Biochemist: The target is a helix-turn-helix protein from Actinomycetes: MSQRPSPRGGTEAHPRDRPEYLVTEELAARFRTADSTIRYWRMIGYGPRGVKVGRRVLYSLAEVEKFEAELAASSETA

The starting binder is a nanobody, numbered sequentially along its chain: QVQLVESGGGLVQAEGSLRLSCLVSGDGAILPQAGWYRQAPGKQREFVARINYYGDITYADSVRGRFTISKDNSKKTLYLQMGSLQPEDTAVYYCRLERYSSYWGQGTQVTVSS

In silico complex, binder last:
Amino acid sequence: MSQRPSPRGGTEAHPRDRPEYLVTEELAARFRTADSTIRYWRMIGYGPRGVKVGRRVLYSLAEVEKFEAELAASSETA
Amino acid sequence: QVQLVESGGGLVQAEGSLRLSCLVSGDGAILPQAGWYRQAPGKQREFVARINYYGDITYADSVRGRFTISKDNSKKTLYLQMGSLQPEDTAVYYCRLERYSSYWGQGTQVTVSS
Repeated sequence: MSQRPSPRGGTEAHPRDRPEYLVTEELAARFRTADSTIRYWRMIGYGPRGVKVGRRVLYSLAEVEKFEAELAASSETA
Repeated sequence: QVQLVESGGGLVQAEGSLRLSCLVSGDGAILPQAGWYRQAPGKQREFVARINYYGDITYADSVRGRFTISKDNSKKTLYLQMGSLQPEDTAVYYCRLERYSSYWGQGTQVTVSS
């Protein structure tokens, strides 16, 4: 049985703290979708481009924001 | 829903060129993974070319060097530039969009005469 630290058991978030990188779960939460959707995006070459570091895929905030901007532009031209 | 409309097909002489277009319309974001397939009479539908969101491209061996896939995200359009056409390239060409599921166009006829 594995236990992981609970992020809700800690102190308040610092107002200037924001992640420079997101992991799969954080990206899924940002887009209000499942982790499996993010993994599927990687398989088909879609979404923010990630970089594999060890066992994790990291998504820079810059790449995430670039993808979000492209989504917004696509909706506007629809 | 998403609609795919192919255009640019027609009759062309051997060694000629054609450019196919596939316009993506309806509810949808930018082009994720998109590609071209073709089906000649009496044969199974076969892969031709594919481009993903990042611009990574894959070609079938039979068309490598003669065909070029590209896309224009602002126009939501996928292209296939076909050069050095041969009678064996005669087929109905289908546009395919891969998102949460596969979407297909109705196809455009390409006929290459000798």

How does it sit?

Structural biologist: Every structure here, and every gain, loss or tie, is a computational estimate rather than a measurement. The nanobody's CDR2 lies along the target's Gly45 to Arg49 loop, using Asn52, Tyr53, Tyr54 and Asp56. In CDR1, Ile30 meets target Glu70 and Ser74, and Pro32 meets Tyr46. CDR3's Glu98 and Arg99 hydrogen-bond to the target's helical Tyr40.

Biochemist: The first step is Q33L, in CDR1, where Gln33 grazes target Ile44. Keep or toss, on predicted binding?

Structural biologist: Keep; predicted binding improves, making this the current lead. Leu33 packs against Ile44, which probably prefers a nonpolar neighbour to an amide.

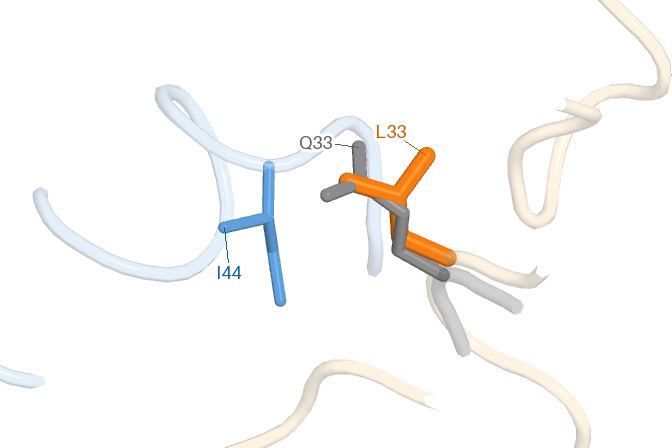
Q33L beside target Ile44, with the old side chain gray, the new one orange and target residues blue. Dashes in these pictures mark polar contacts in a single prediction; the discussion ignores those that don't recur across predictions.

Biochemist: Neither Gly28 in CDR1 nor Ser101 in CDR3 has a steady contact. Would G28I with S101R mature affinity?

Structural biologist: Yes, predicted affinity rises, and both carry forward. Ile28 makes no steady contact and Arg101 only brushes target Tyr40. Binder Tyr100 gains target Thr37 and Ile30 trades Ser74 for Tyr46, though Arg99 loses its hydrogen bond. The benefit may be indirect, and neither edit can claim it alone.

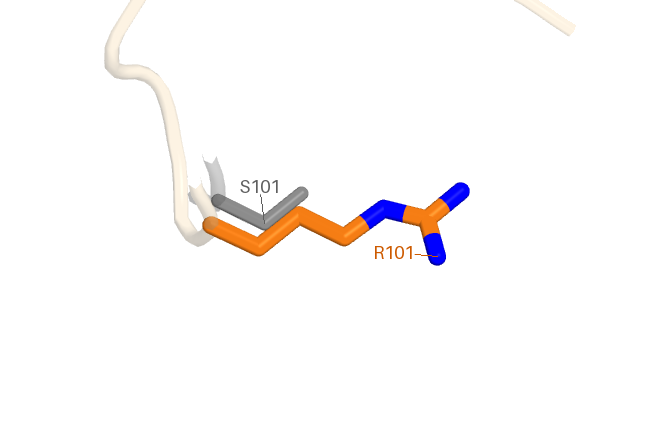
S101R, with no target residue close enough to draw.

Biochemist: Our Tyr53 packs against target Tyr46, Gly47, Phe67 and Glu70, hydrogen-bonding to Glu70 and, backbone to backbone, Gly45. Our Glu98 bonds to Tyr40. Would Y53M with E98W hurt the grip?

Structural biologist: Yes, modelled binding weakens greatly. Met53 loses Glu70, Trp98 merely skims Tyr40 and Ile44, and our Tyr100 leaves Thr37 and Tyr40. Removing two polar anchors together is a plausible cause.

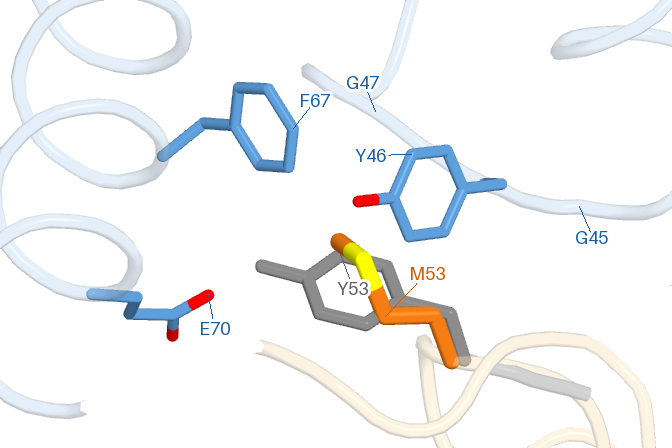
Y53M with target Gly45 to Gly47, Phe67 and Glu70.

Biochemist: Binder Pro32 rests on target Tyr46, and Asn52 on Gly45. Any benefit from P32V with N52R?

Structural biologist: None; the pair is a large predicted liability, with no reliable docking. Losing proline's rigidity or crowding the target loop with arginine could be responsible.

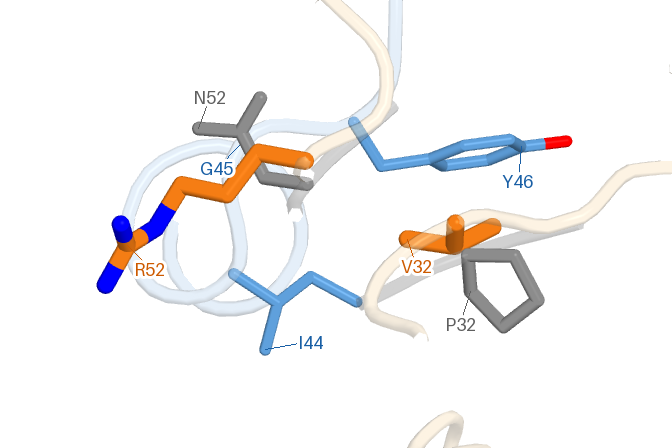
P32V and N52R near target Ile44, Gly45 and Tyr46.

Biochemist: Beside Tyr53, our Tyr54 lines the whole target loop, hydrogen-bonding to the backbone of Tyr46, Gly47 and Pro48. Y53A with Y54T: up, down or flat?

Structural biologist: Predicted binding goes far down, and the placement becomes uncertain. Two small side chains presumably cannot cover the surface both rings did.

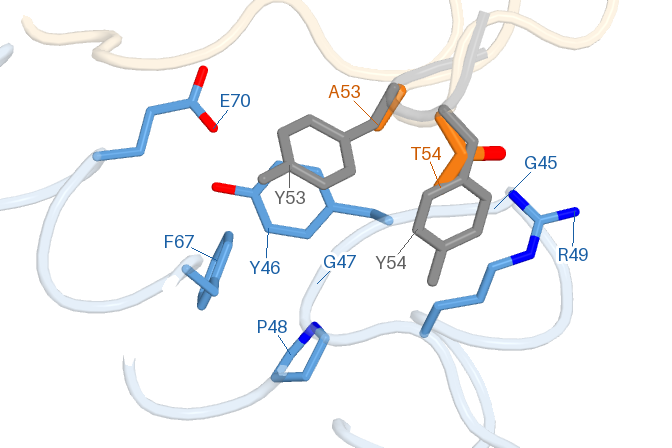
Y53A and Y54T with target Gly45 to Arg49, Phe67 and Glu70.

Biochemist: Y53K alone replaces the ring touching target Phe67 and Glu70. Where does it stand against the current lead?

Structural biologist: Far behind in predicted binding, without a trustworthy pose. Lysine might seem a partner for Glu70, but its charge may be poorly accommodated beside Tyr46 and Phe67.

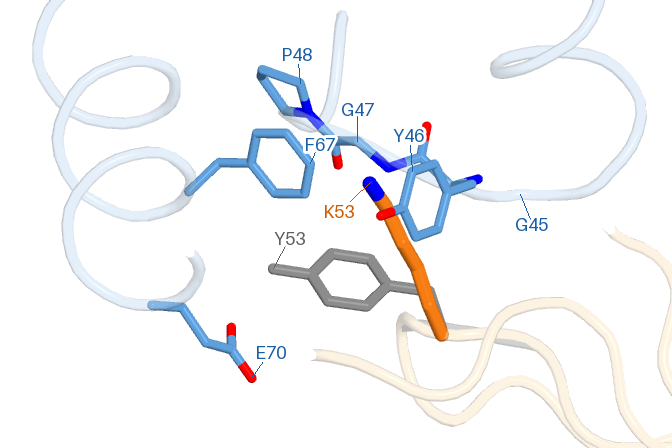
Y53K with target Gly45 to Pro48, Phe67 and Glu70.

Biochemist: Our Ile30 touches target Tyr46, Glu70 and Leu71, and Leu33 touches Ile44. Keep or toss I30W with L33I?

Structural biologist: Toss; computed binding worsens sharply. Ile33 still reaches Ile44, but Trp30 exchanges Glu70 and Leu71 for Ser74, while our Pro32 and Tyr53 lose packing. Tryptophan's bulk may displace its neighbours, although the edits aren't separated.

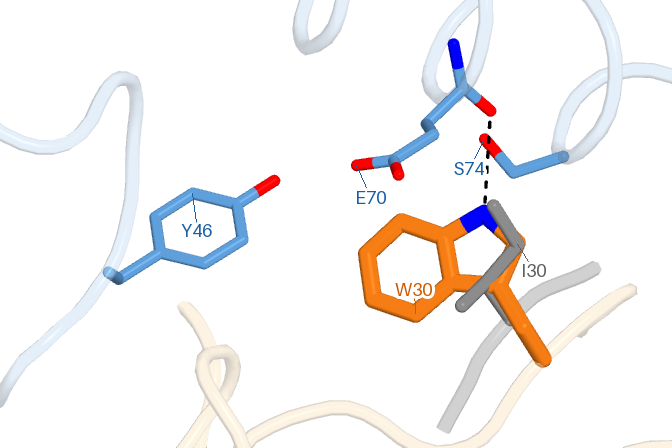
I30W with target Tyr46, Glu70 and Ser74.

Biochemist: Y54A trims the ring lying along the target loop. Is that affinity-maturing?

Structural biologist: No, it severely erodes predicted affinity, and no convincing complex forms. A methyl group offers neither tyrosine's broad packing nor its hydroxyl, suggesting Tyr54 is an anchor.

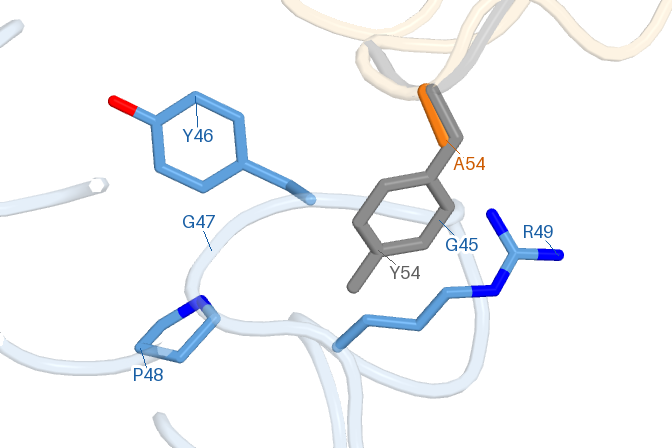
Y54A with target Gly45 to Arg49.

Biochemist: Would Y53Q with Y54K, replacing both tyrosines on that loop, hurt the grip?

Structural biologist: Yes, badly, by prediction. The docking is too uncertain to read, though lysine could put a positive charge uncomfortably near target Arg49.

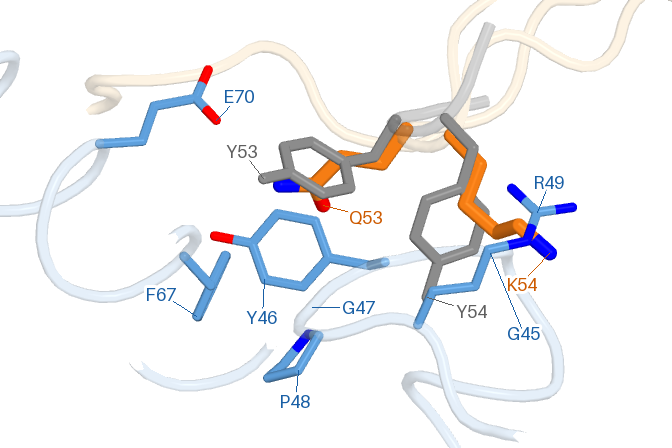
Y53Q and Y54K with target Gly45 to Arg49, Phe67 and Glu70.

Biochemist: Any benefit from Y54L with E98M, changing our contacts with the target loop and Tyr40?

Structural biologist: None; predicted binding suffers heavily. The nanobody sits differently, with Leu54 lacking steady contact and Met98 against target Phe67, Glu70 and Leu71. Hydrophobic replacements apparently cannot hold the original arrangement.

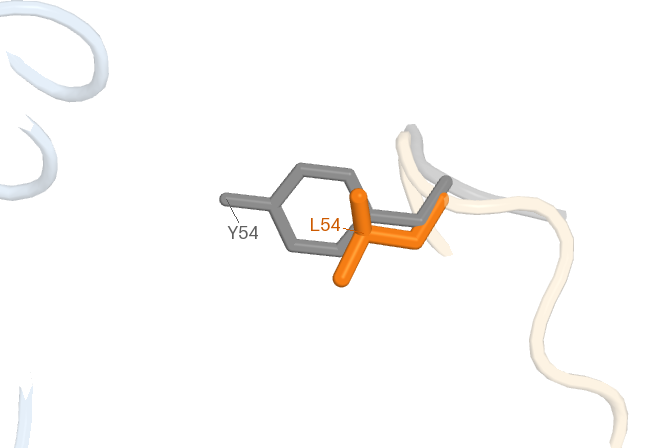
Y54L, with no target residue close enough to draw.

Biochemist: Our Asn52 touches target Gly45, and Tyr53 reaches across to Glu70. N52Y with Y53R: up, down or flat?

Structural biologist: Steeply down in the prediction, with no dependable placement. Extra bulk at 52 or charge at 53 may disturb the close approach to Gly45.

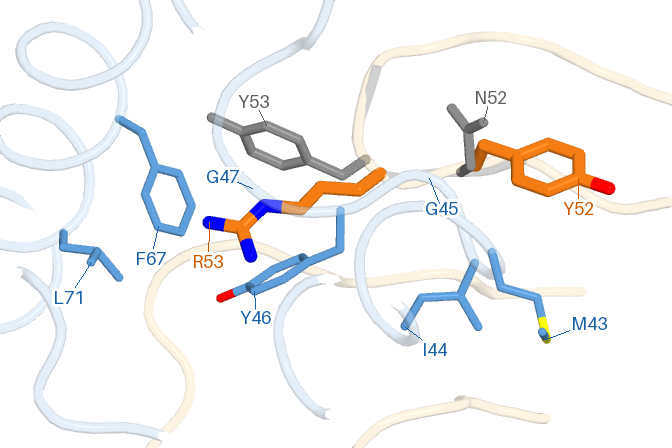
N52Y and Y53R with target Met43 to Gly47, Phe67 and Leu71.

Biochemist: Where does Y53Q alone stand, replacing the tyrosine bonded to target Glu70?

Structural biologist: About level in predicted binding, so the current lead stays. Gln53 keeps the Gly45 and Glu70 hydrogen bonds, packs against Tyr46 and Phe67, and bonds to Gly47's backbone. A neutral donor with enough reach seems able to replace the ring. That points to Y54K as the trouble in their earlier pairing.

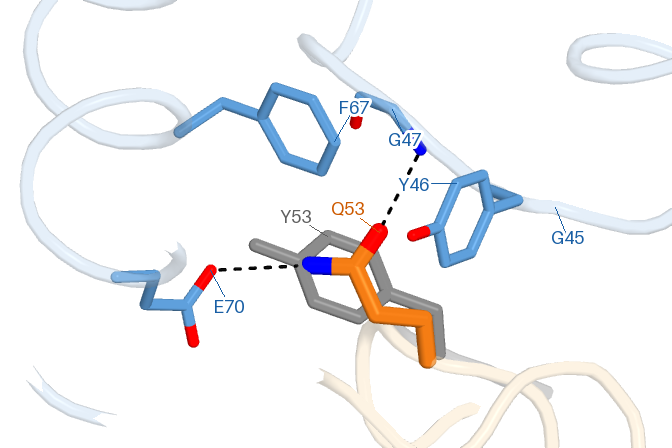
Y53Q with target Gly45 to Gly47, Phe67 and Glu70.

Biochemist: Our Arg101 only brushes target Tyr40. Keep or toss R101K?

Structural biologist: Either; predicted binding hardly moves, and arginine stays. Lysine brushes Tyr40 too, so this peripheral position seems indifferent between them.

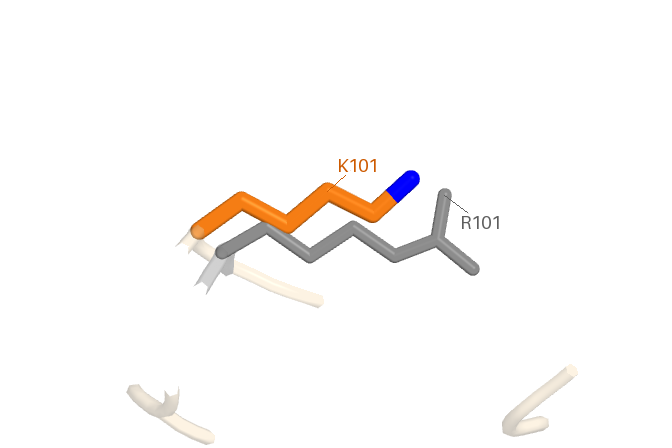
R101K, with no target residue close enough to draw.

Biochemist: Our Tyr100 packs against target Thr37 and Tyr40, hydrogen-bonding to Trp41 and, through its backbone, Tyr40. Tyr54 covers the loop. Would Y54R with Y100L mature affinity?

Structural biologist: No, computed affinity falls drastically, leaving no credible pose. Arginine could repel target Arg49, and leucine lacks a hydrogen-bonding side chain; their shares are unknown.

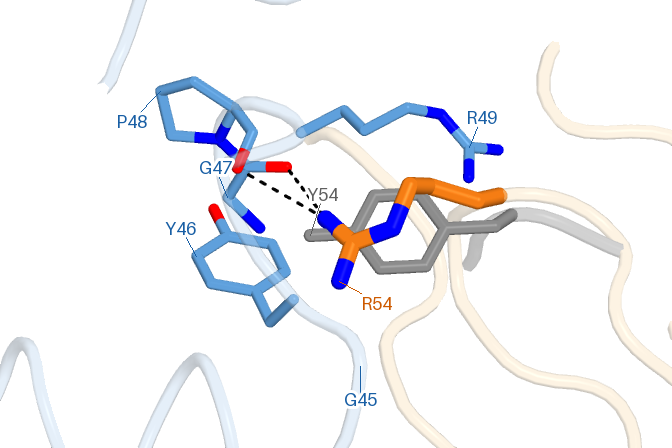
Y54R with target Gly45 to Arg49.

Biochemist: Would Y54Q, an amide replacing the ring on that loop, hurt the grip?

Structural biologist: Yes, predicted binding weakens, though less than with alanine. Gln54 hydrogen-bonds along the loop but no longer packs against Tyr46, Gly47 or Pro48, and our Tyr100 loses Thr37. Polar contacts seem to replace only part of tyrosine's contribution.

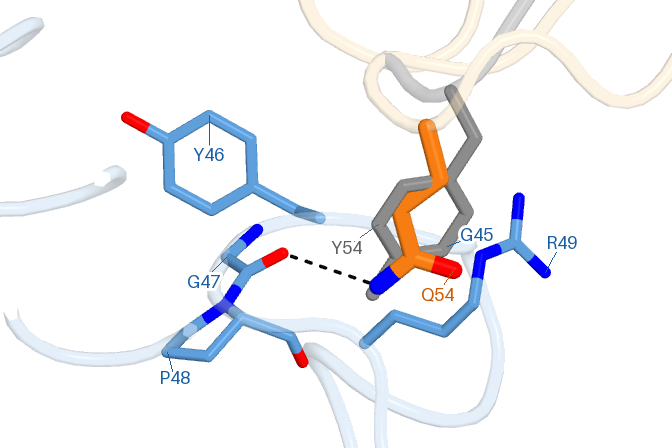
Y54Q with target Gly45 to Arg49.

Biochemist: Our Leu33 meets target Ile44, and Tyr100 meets Thr37, Tyr40 and Trp41. Any benefit from L33Y with Y100D?

Structural biologist: None; they are a major predicted liability. Tyr33 retains Ile44, but Asp100 has no steady partner, our Tyr53 loses packing, and Asp56's salt bridge to target Arg49 breaks. Aspartate may be too short and charged for this aromatic patch, though Tyr33 could contribute.

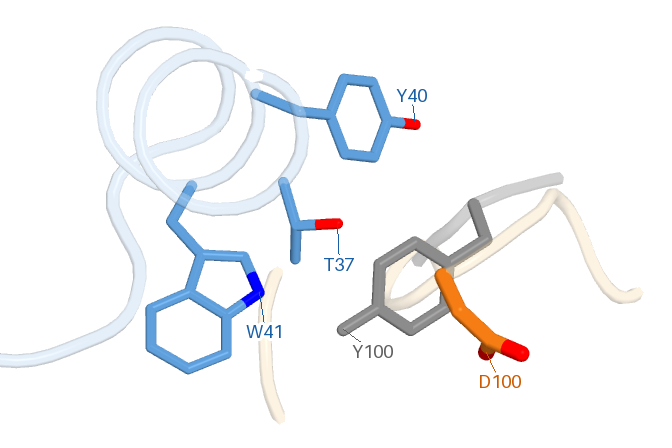
Y100D with target Thr37, Tyr40 and Trp41.

Biochemist: Our Asp56 pairs with target Arg49, while Arg99 grazes Tyr40 and Ile44. D56E with R99F: up, down or flat?

Structural biologist: Predicted binding goes up, and this becomes the current lead. Glu56 preserves the salt bridge and Phe99 packs against Ile44 and Tyr46, although our Ile30 leaves Tyr46. The ring plausibly suits that hydrophobic surface, but neither edit is tested alone.

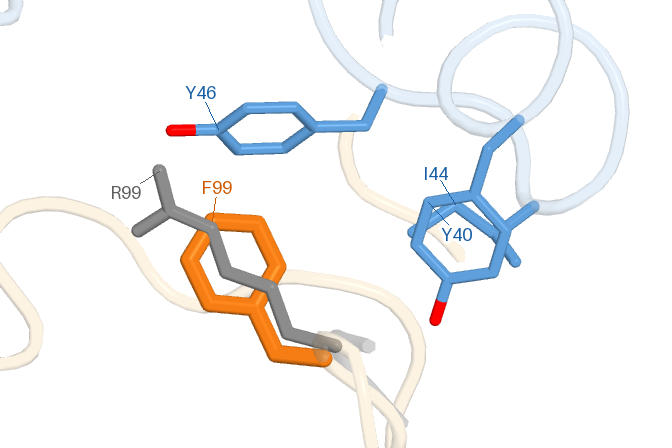
R99F with target Tyr40, Ile44 and Tyr46.

Biochemist: Our Leu33 and Phe99 both touch target Ile44, and Phe99 also meets Tyr46. Where does L33Q with F99L stand?

Structural biologist: Behind the current lead in predicted binding. Gln33 only skims Ile44, Leu99 keeps just Tyr46, and our Glu98 loses its Tyr40 bond while Tyr100 leaves Thr37. Uncovering Ile44 probably matters, consistent with the first step.

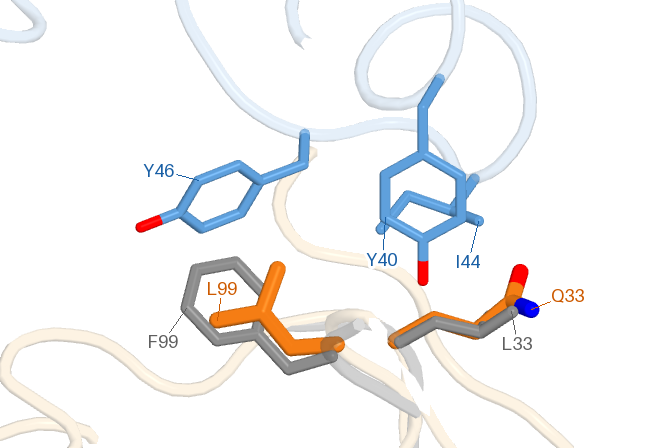
L33Q and F99L with target Tyr40, Ile44 and Tyr46.

Biochemist: Our Tyr53 bonds to target Glu70, and Tyr100 to Trp41. Keep or toss Y53V with Y100L?

Structural biologist: Toss; modelled binding deteriorates greatly, with no reliable arrangement. Neither replacement side chain can hydrogen-bond, which may loosen both regions.

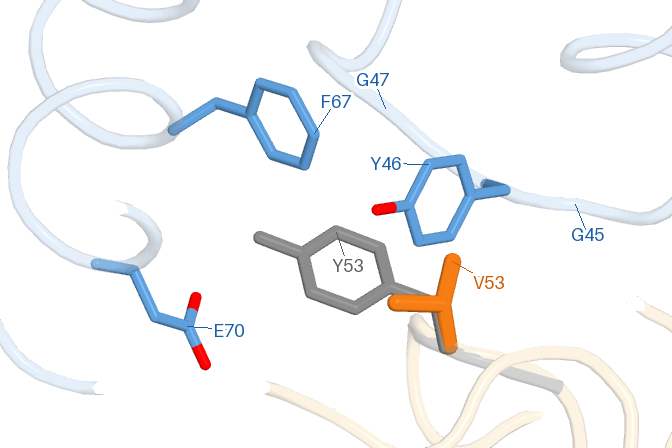
Y53V with target Gly45 to Gly47, Phe67 and Glu70.

Biochemist: Which design is best overall?

Structural biologist: The one carrying G28I, Q33L, D56E, R99F and S101R. It has a confidently modelled interface and far better predicted binding than the start: QVQLVESGGGLVQAEGSLRLSCLVSGDIAILPLAGWYRQAPGKQREFVARINYYGEITYADSVRGRFTISKDNSKKTLYLQMGSLQPEDTAVYYCRLEFYRSYWGQGTQVTVSS

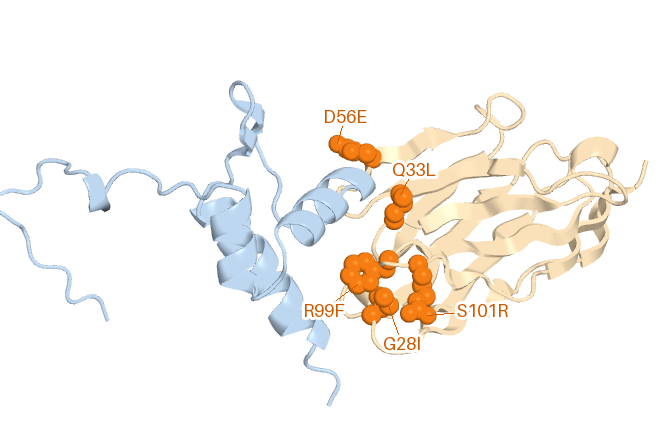
The final complex, target pale blue and binder pale orange, with side chains that differ from the start as orange spheres.

Biochemist: So what does this target want from a binder?

Structural biologist: The predictions favor tyrosine at binder position 54, combining packing with hydrogen bonds to the target loop's backbone. Position 53 suits a neutral donor reaching target Glu70, either tyrosine or glutamine. Target Ile44 and Tyr46 favor nonpolar cover, supplied by Leu33, Phe99 and Pro32. The best design also keeps an acid at 56 for target Arg49, Glu98 for Tyr40, and Tyr100 for Thr37, Tyr40 and Trp41, although these are never varied singly.

The predictions disfavor small or positively charged side chains at 53 and 54. Extra bulk at 30 or 52 and losing Tyr100 also look risky, but that evidence comes only from paired edits.